A protein surface that offers both an exposed strand edge and a hydrophobic patch poses a double problem: a binder has to satisfy backbone hydrogen bonds while fitting its side chains against the nonpolar groups next door. The target here, a thioesterase domain-containing protein from Hyphomicrobiales, presented such a site.

The target sequence: MAERSMNEVTRTVEMNVPFRDVDMNGQVFLGSYISYAESVLATFWSSRPQLEDEPLYIASKLTCILHRPLHYDERVVFTASVDKIGVRSVGFIIAADIGDERSAEVEIILQARSREDRSPVPLPEDTRDWLYGFVD

The starting 63-residue minibinder: FSNPNIVEIKAEVEIDGNTVKITITIDAKTGRVKVEAEVKDVKSLARLYRLVDELYEEALQRL

Predicted complex (target, then binder):
Amino acid sequence: MAERSMNEVTRTVEMNVPFRDVDMNGQVFLGSYISYAESVLATFWSSRPQLEDEPLYIASKLTCILHRPLHYDERVVFTASVDKIGVRSVGFIIAADIGDERSAEVEIILQARSREDRSPVPLPEDTRDWLYGFVD
Amino acid sequence: FSNPNIVEIKAEVEIDGNTVKITITIDAKTGRVKVEAEVKDVKSLARLYRLVDELYEEALQRL
Repeated sequence: MAERSMNEVTRTVEMNVPFRDVDMNGQVFLGSYISYAESVLATFWSSRPQLEDEPLYIASKLTCILHRPLHYDERVVFTASVDKIGVRSVGFIIAADIGDERSAEVEIILQARSREDRSPVPLPEDTRDWLYGFVD
Repeated sequence: FSNPNIVEIKAEVEIDGNTVKITITIDAKTGRVKVEAEVKDVKSLARLYRLVDELYEEALQRL
């Protein structure tokens, strides 16, 4: 199993919570967690093998679990990983950690669809092979 | 005071002509929050984020 572009793949994003993303109590808006996770996933996903005529990838399910609120000016690390690889779908986990403490997990499931009629289609083999490099 | 520890709000809304189902569950005892969204062919999730925040605020009012 080879990770041909591991040094170019961004799985982890470190950030400080900006003031504009917190409510009056200094806690991050719940929607902001989801937005951060989606952005981290988008960056990670963009590193997949570029294939002609690849399927459309459509988010079908999103789950966010908040264990500990993230507060203004805290330093958070988001880490993307592949949770499970189906025939026609892939599930990702984006974890938000402050030091050793888990603040949140976001699961995002993408479904592969035909560009012609939007019907479910199998993941391309090269894409599946690439994804297996990130299963934890 | 004493109340149920679990509050759940469900909403079904249309985004980009597609139905989005959102469930927010709050465990008042632990503070744990769970958001589940079933999404179909939507072009952007930005409206979802705002809806999640609105529903979360409503759920807090029911505690």

In the starting model, the binder's third strand paired with the target strand running from I58 to L66. A loop then led into the binder's helix, which lay against the target helix bearing L30, G31, I34, S35 and E38. Every structure described here, and every gain, loss or tie, was computed rather than measured. A script chose the mutations, all in the binder, and each step was built on the running best.

The first step combined V33M in the third strand with L45F in the loop, and the variant was predicted to bind less avidly than the start. Methionine kept valine's contacts with target L30 and L66, while phenylalanine settled against target E38 and A59. Nothing in these contacts explained the decline, and both mutations were dropped.

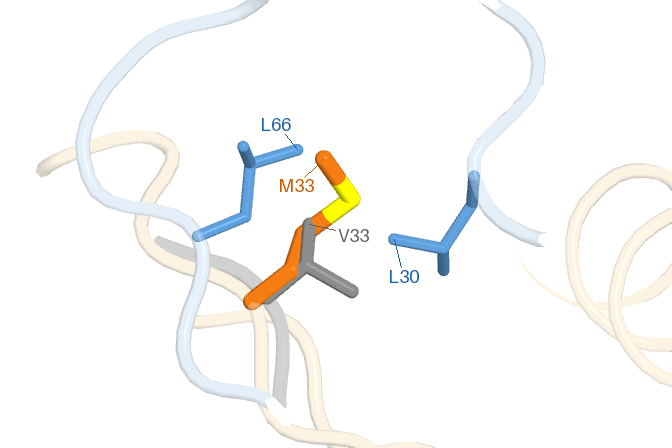
V33M beside target L30 and L66, with the old side chain in gray, the new one in orange and target residues in blue. Here and below, any dashes link polar atoms that lie close in one sampled model; the text counts only contacts that most of the models share.

With A37L and E38L, both in the third strand, predicted binding improved. L37 kept its backbone hydrogen bond to target L62 and added side-chain contact with it, plausibly filling space that alanine had left empty. L38 lay against target K61, which also formed a salt bridge with binder E36. The pair was carried forward.

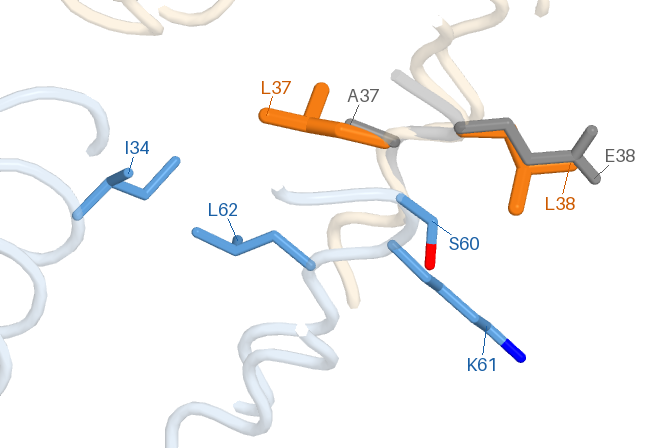
A37L and E38L with target I34, S60, K61 and L62.

K43E in the loop and D53T in the helix likely made a tighter binder. E43 brushed target E38 and R118, where lysine had made no steady contact, and an acid may be the better neighbor for that arginine. T53 stayed against target F29 and bonded to the backbone of G31, but no longer to L30. Both mutations were kept, with the credit unassigned.

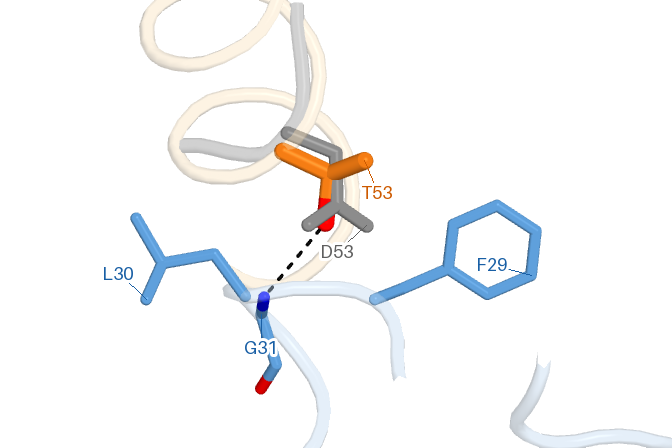
D53T with target F29, L30 and G31.

The predicted affinity of T53N came out ahead of the running best. Asparagine retained the contact with target F29 and hydrogen-bonded to the backbone of both L30 and G31. Its amide apparently reached the exposed backbone at the start of the target helix better than threonine's short hydroxyl. N53 joined the running best.

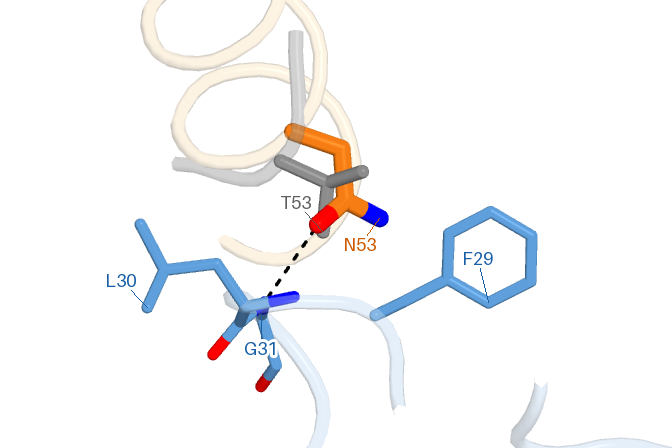
T53N with target F29, L30 and G31.

The variant carrying V42I, L45F and V52H was expected to bind far less avidly. The two loop mutations added contacts, including a backbone hydrogen bond from I42 to target A59. In the helix, however, H52 lost valine's hold on target L30 and G31, and binder I24 and V33 also left L30. A larger, polar ring may have disrupted that hydrophobic cluster. None of the mutations was kept.

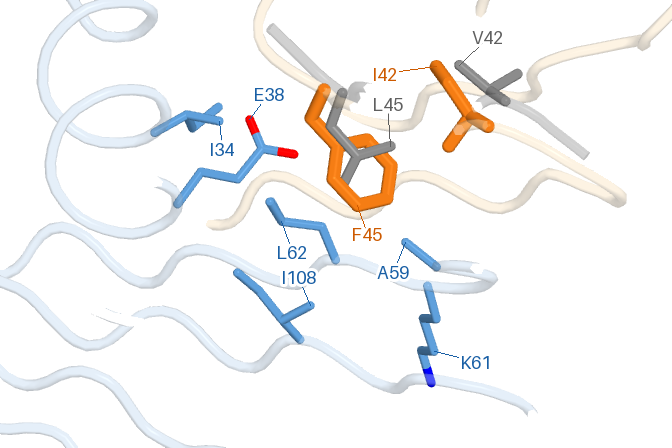
L45F and V42I with target I34, E38, A59, K61, L62 and I108.

Under L38F and L45I, modelled binding was impaired. I45 reached target I34 and I108 but gave up a backbone hydrogen bond to target E38. F38 still touched target K61, while binder E36 lost its salt bridge to that lysine. The new nonpolar contacts may not have repaid the polar losses, and the running best stood.

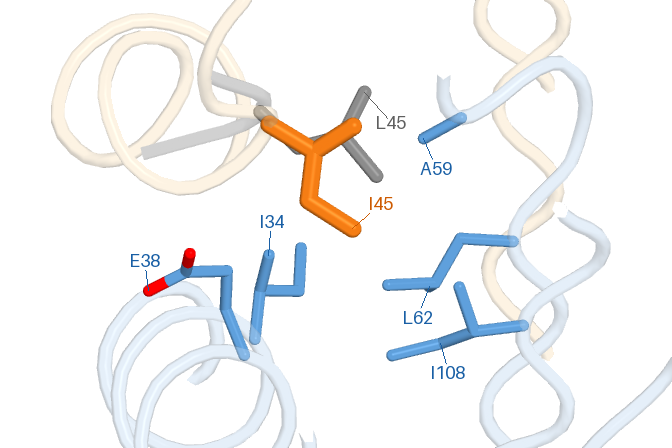
L45I with target I34, E38, A59, L62 and I108.

E43L with N53Y likely made a much looser binder. L43 found target I58, and Y53 remained against target F29, but the hydrogen bonds to the L30 and G31 backbone vanished. Tyrosine was probably too long to place its hydroxyl where the amide had been. Both mutations were discarded.

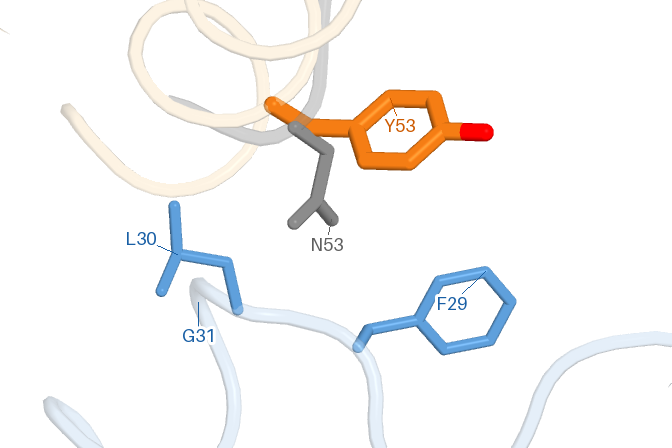
N53Y with target F29, L30 and G31.

For L37F alone, predicted affinity came out far behind. The ring touched the same target residues as leucine, I34 and L62, yet binder I24 lost target L30 and binder Y49 lost target F29 and S32. This suggested that a rigid ring was too bulky here and shifted the surrounding interface. Leucine stayed.

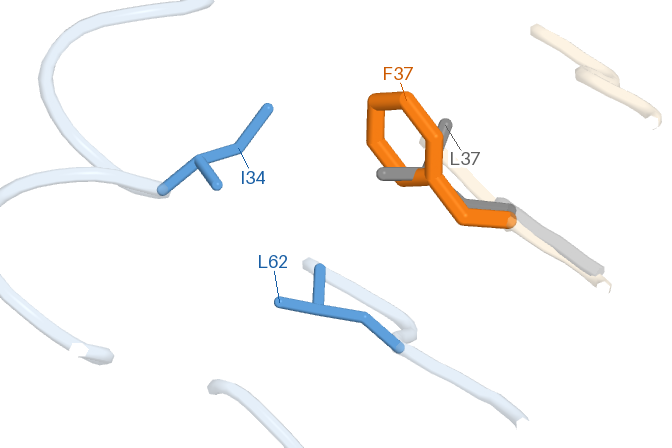
L37F with target I34 and L62.

The A46S and N53D variant was predicted to bind less avidly than the running best. Aspartate reproduced asparagine's contacts, but S46, early in the binder helix, lost alanine's backbone hydrogen bond to target E38. Binder D41 also lost its salt bridge to target R118. Neither mutation could be singled out, and neither was retained.

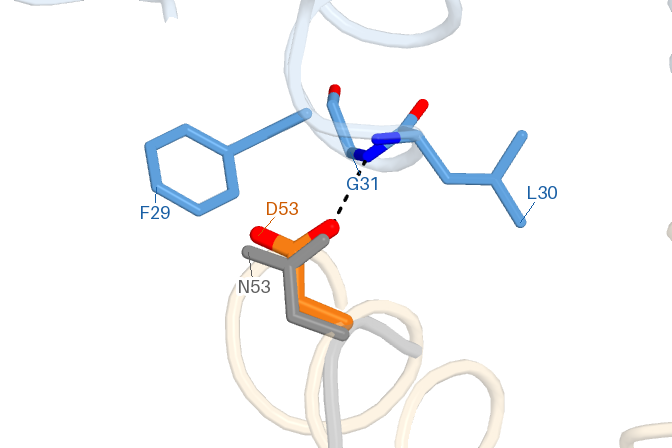
N53D with target F29, L30 and G31.

Computed binding improved under V35L, V39M and D41N. In the strand, L35 extended beyond target L30 to touch I34 and C64, and M39 added target K61, both with their backbone pairing intact. In the loop, N41 traded the salt bridge with target R118 for a hydrogen bond to R113. Longer nonpolar side chains probably filled the interface more fully, though no mutation was tested separately. All three entered the running best.

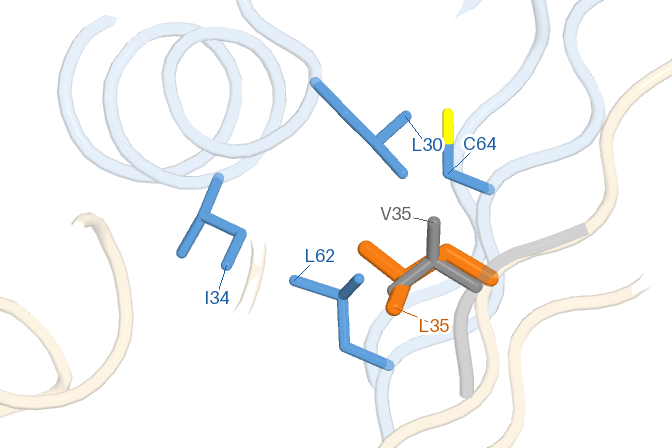
V35L with target L30, I34, L62 and C64.

I24V, R32E and Y56H together likely made the binder neither tighter nor looser. V24 in the second strand and H56 in the helix both stayed in touch with target L30. E32, in the third strand, exchanged contact with target I65 for a hydrogen bond to H67, perhaps an even trade. The running best was unchanged.

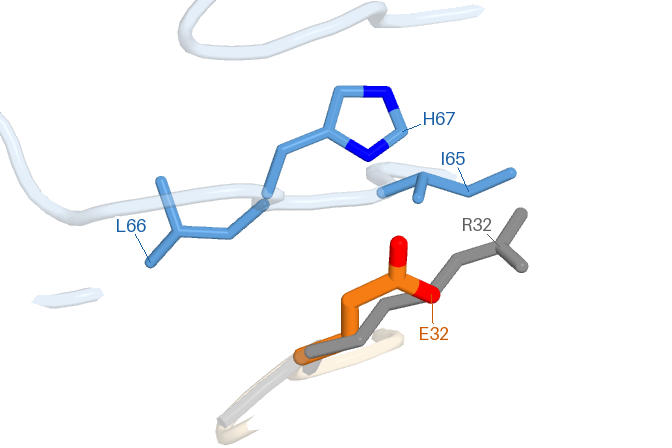
R32E with target I65, L66 and H67.

Tried on its own, I24V also came out even in predicted affinity. Valine still reached target L30, so isoleucine's extra carbon seemed to matter little. With nothing gained, I24 remained.

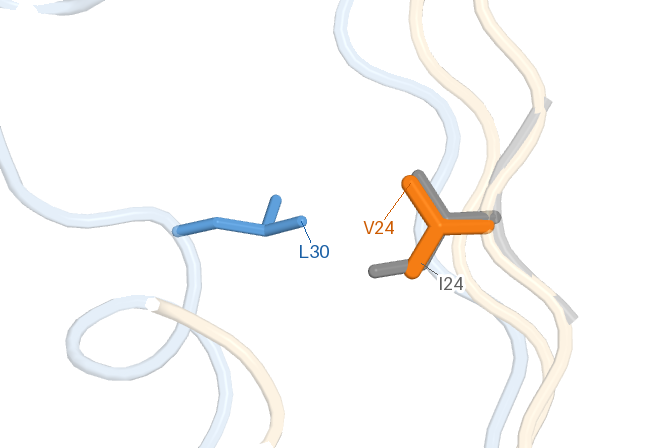
I24V with target L30.

The V42Y, L45H and Y49L variant was expected to bind less avidly. Y42 gained hydrogen bonds to target E38 and A59, but H45 made no lasting contact where leucine had met target I34, E38 and A59. In the helix, L49 lacked the hydroxyl that tyrosine had offered to target E38. These losses may have outweighed the gain, and the set was dropped.

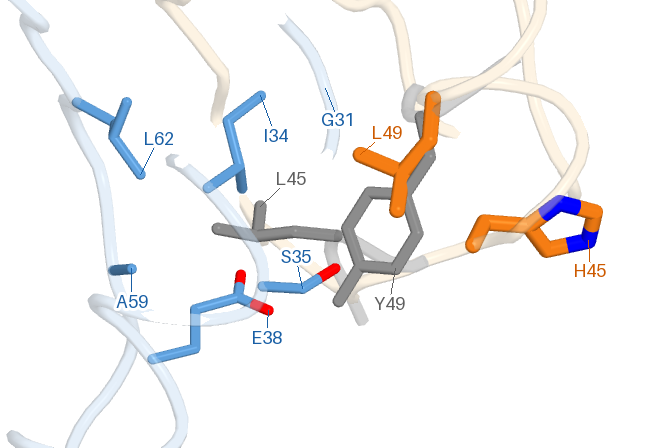
Y49L and L45H with target G31, I34, S35, E38, A59 and L62.

With M39L and N53D, predicted binding was preserved. L39 kept target A59 and S60 while losing K61, and D53 again matched asparagine's contacts. Either small polar residue therefore seemed workable at position 53, at least in this combination. The running best kept M39 and N53.

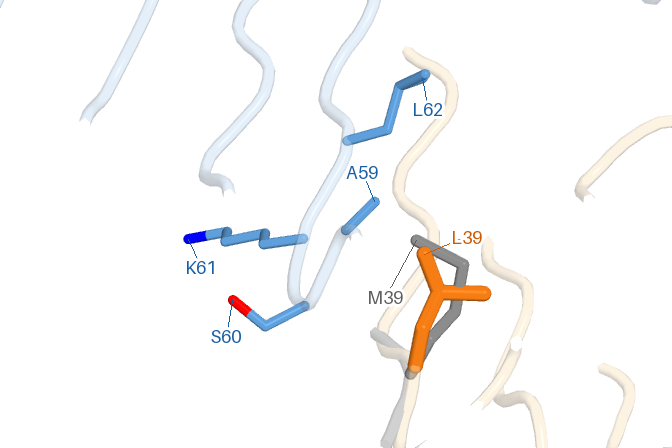
M39L with target A59, S60, K61 and L62.

E43D, Y49F and V52N likely made the binder much looser. D43 held a salt bridge to target R118 but no longer reached I58, and F49 could not hydrogen-bond to target E38. N52 only grazed target L30, which binder I24 and V33 lost as well. As with histidine, a polar residue at 52 may have unsettled the hydrophobic cluster. All three were set aside.

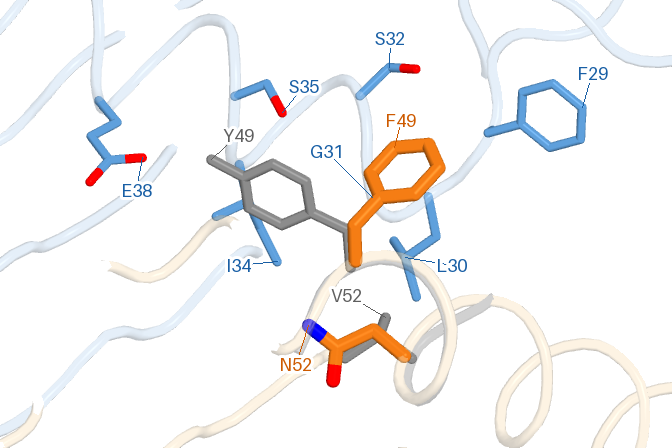
Y49F and V52N with target F29, L30, G31, S32, I34, S35 and E38.

The modelled affinity of K34R with L37T came out far behind. R34, in the third strand, kept target I65 but lost T63. T37 added a hydrogen bond to the backbone of target L62 while surrendering leucine's nonpolar contacts with I34 and L62, probably a poor exchange in such greasy surroundings. Neither was carried forward.

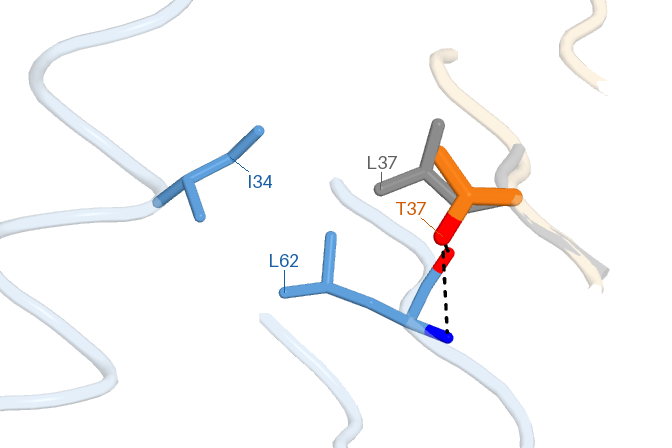
L37T with target I34 and L62.

The V33P, L35V and V52L variant was predicted to bind far less avidly. P33 lost target L30, and proline generally sits poorly in a strand. V35 fell short of target I34 and C64. L52, although nonpolar, made only glancing contact with the target helix, hinting that shape mattered there as well as polarity. The running best held.

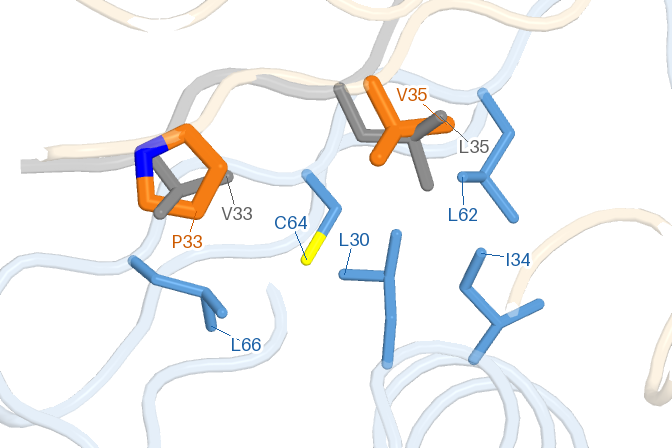
L35V and V33P with target L30, I34, L62, C64 and L66.

Under I24Y, L37D and V52F, predicted binding was severely impaired. The complex could not be modelled with confidence, so no new contacts could be read. Two large rings aimed toward target L30 and a charge beside target I34 and L62 were all plausible causes. The mutations were discarded.

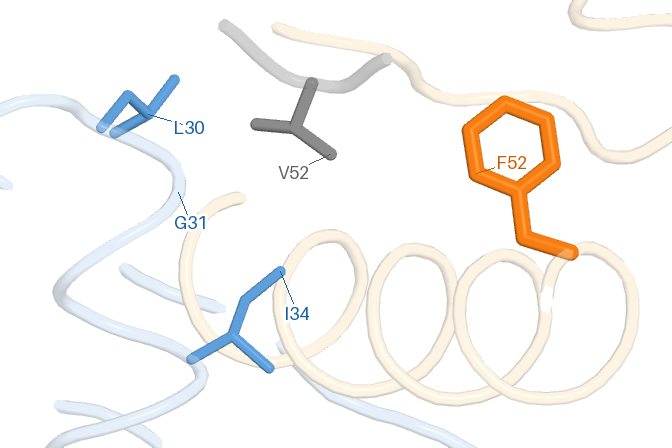
V52F, with the variant laid onto the earlier design's pose, beside target L30, G31 and I34.

R32K and E36Q likely left the binder neither tighter nor looser. K32 only skimmed target I65, L66 and H67, and Q36 stayed against target K61 without the salt bridge. That ion pair thus appeared dispensable in this setting, and the running best was retained.

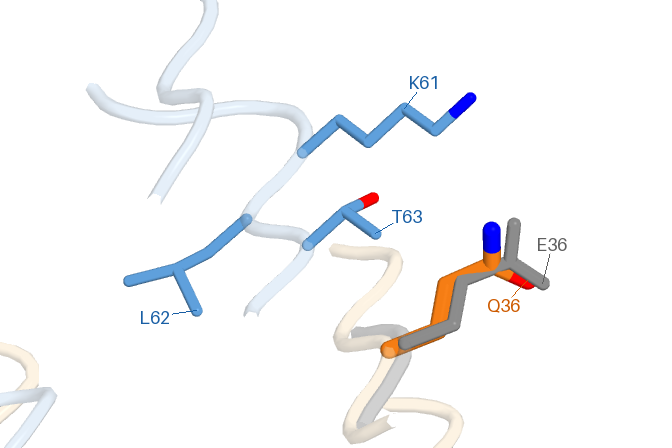
E36Q with target K61, L62 and T63.

The best design overall carried V35L, A37L, E38L, V39M, D41N, K43E and D53N. It was predicted to bind far better than the start, through a confidently modelled interface.

Its sequence: FSNPNIVEIKAEVEIDGNTVKITITIDAKTGRVKLELLMKNVESLARLYRLVNELYEEALQRL

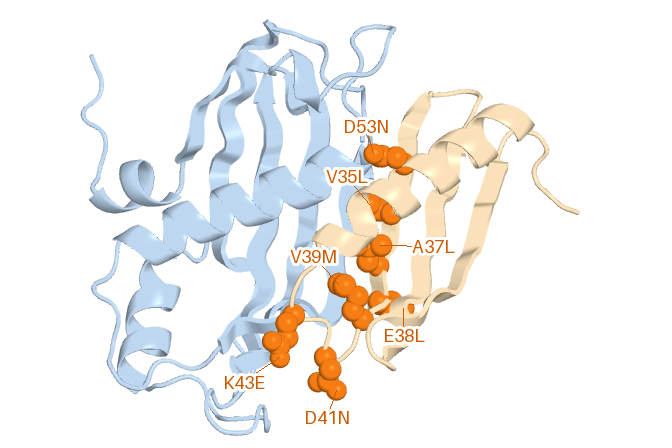
The whole final complex, with the target in pale blue, the binder in pale orange and side chains that differ from the start as orange spheres.

For this target, the predictions favored a binder strand that paired through positions 33, 35, 37 and 39 with the backbone of target L66, C64, L62 and S60. Its side chains did best as aliphatic groups: valine at 33, leucine at 35 and 37, and methionine or leucine at 39. Along with binder I24, V52 and Y56, they covered the patch around target L30 and I34. Position 37 gave the clearest warning about size, since phenylalanine alone caused a large predicted loss.

On the binder helix, the predictions favored valine at 52, tyrosine at 49 within reach of target E38, and a small polar residue at 53, preferably asparagine, to bond with the backbone of target L30 and G31. The favored loop had leucine at 45, with N41 and E43 facing the target's arginines. Positions 24, 32, 36 and 56 tolerated the changes found in the tied variants.

The predictions argued against proline at 33, polar or aromatic residues at 37, a bulky ring at 53, and the replacements tried at 45, 49 and 52. Most of those came with other mutations, so they were warnings about combinations more than verdicts on single residues.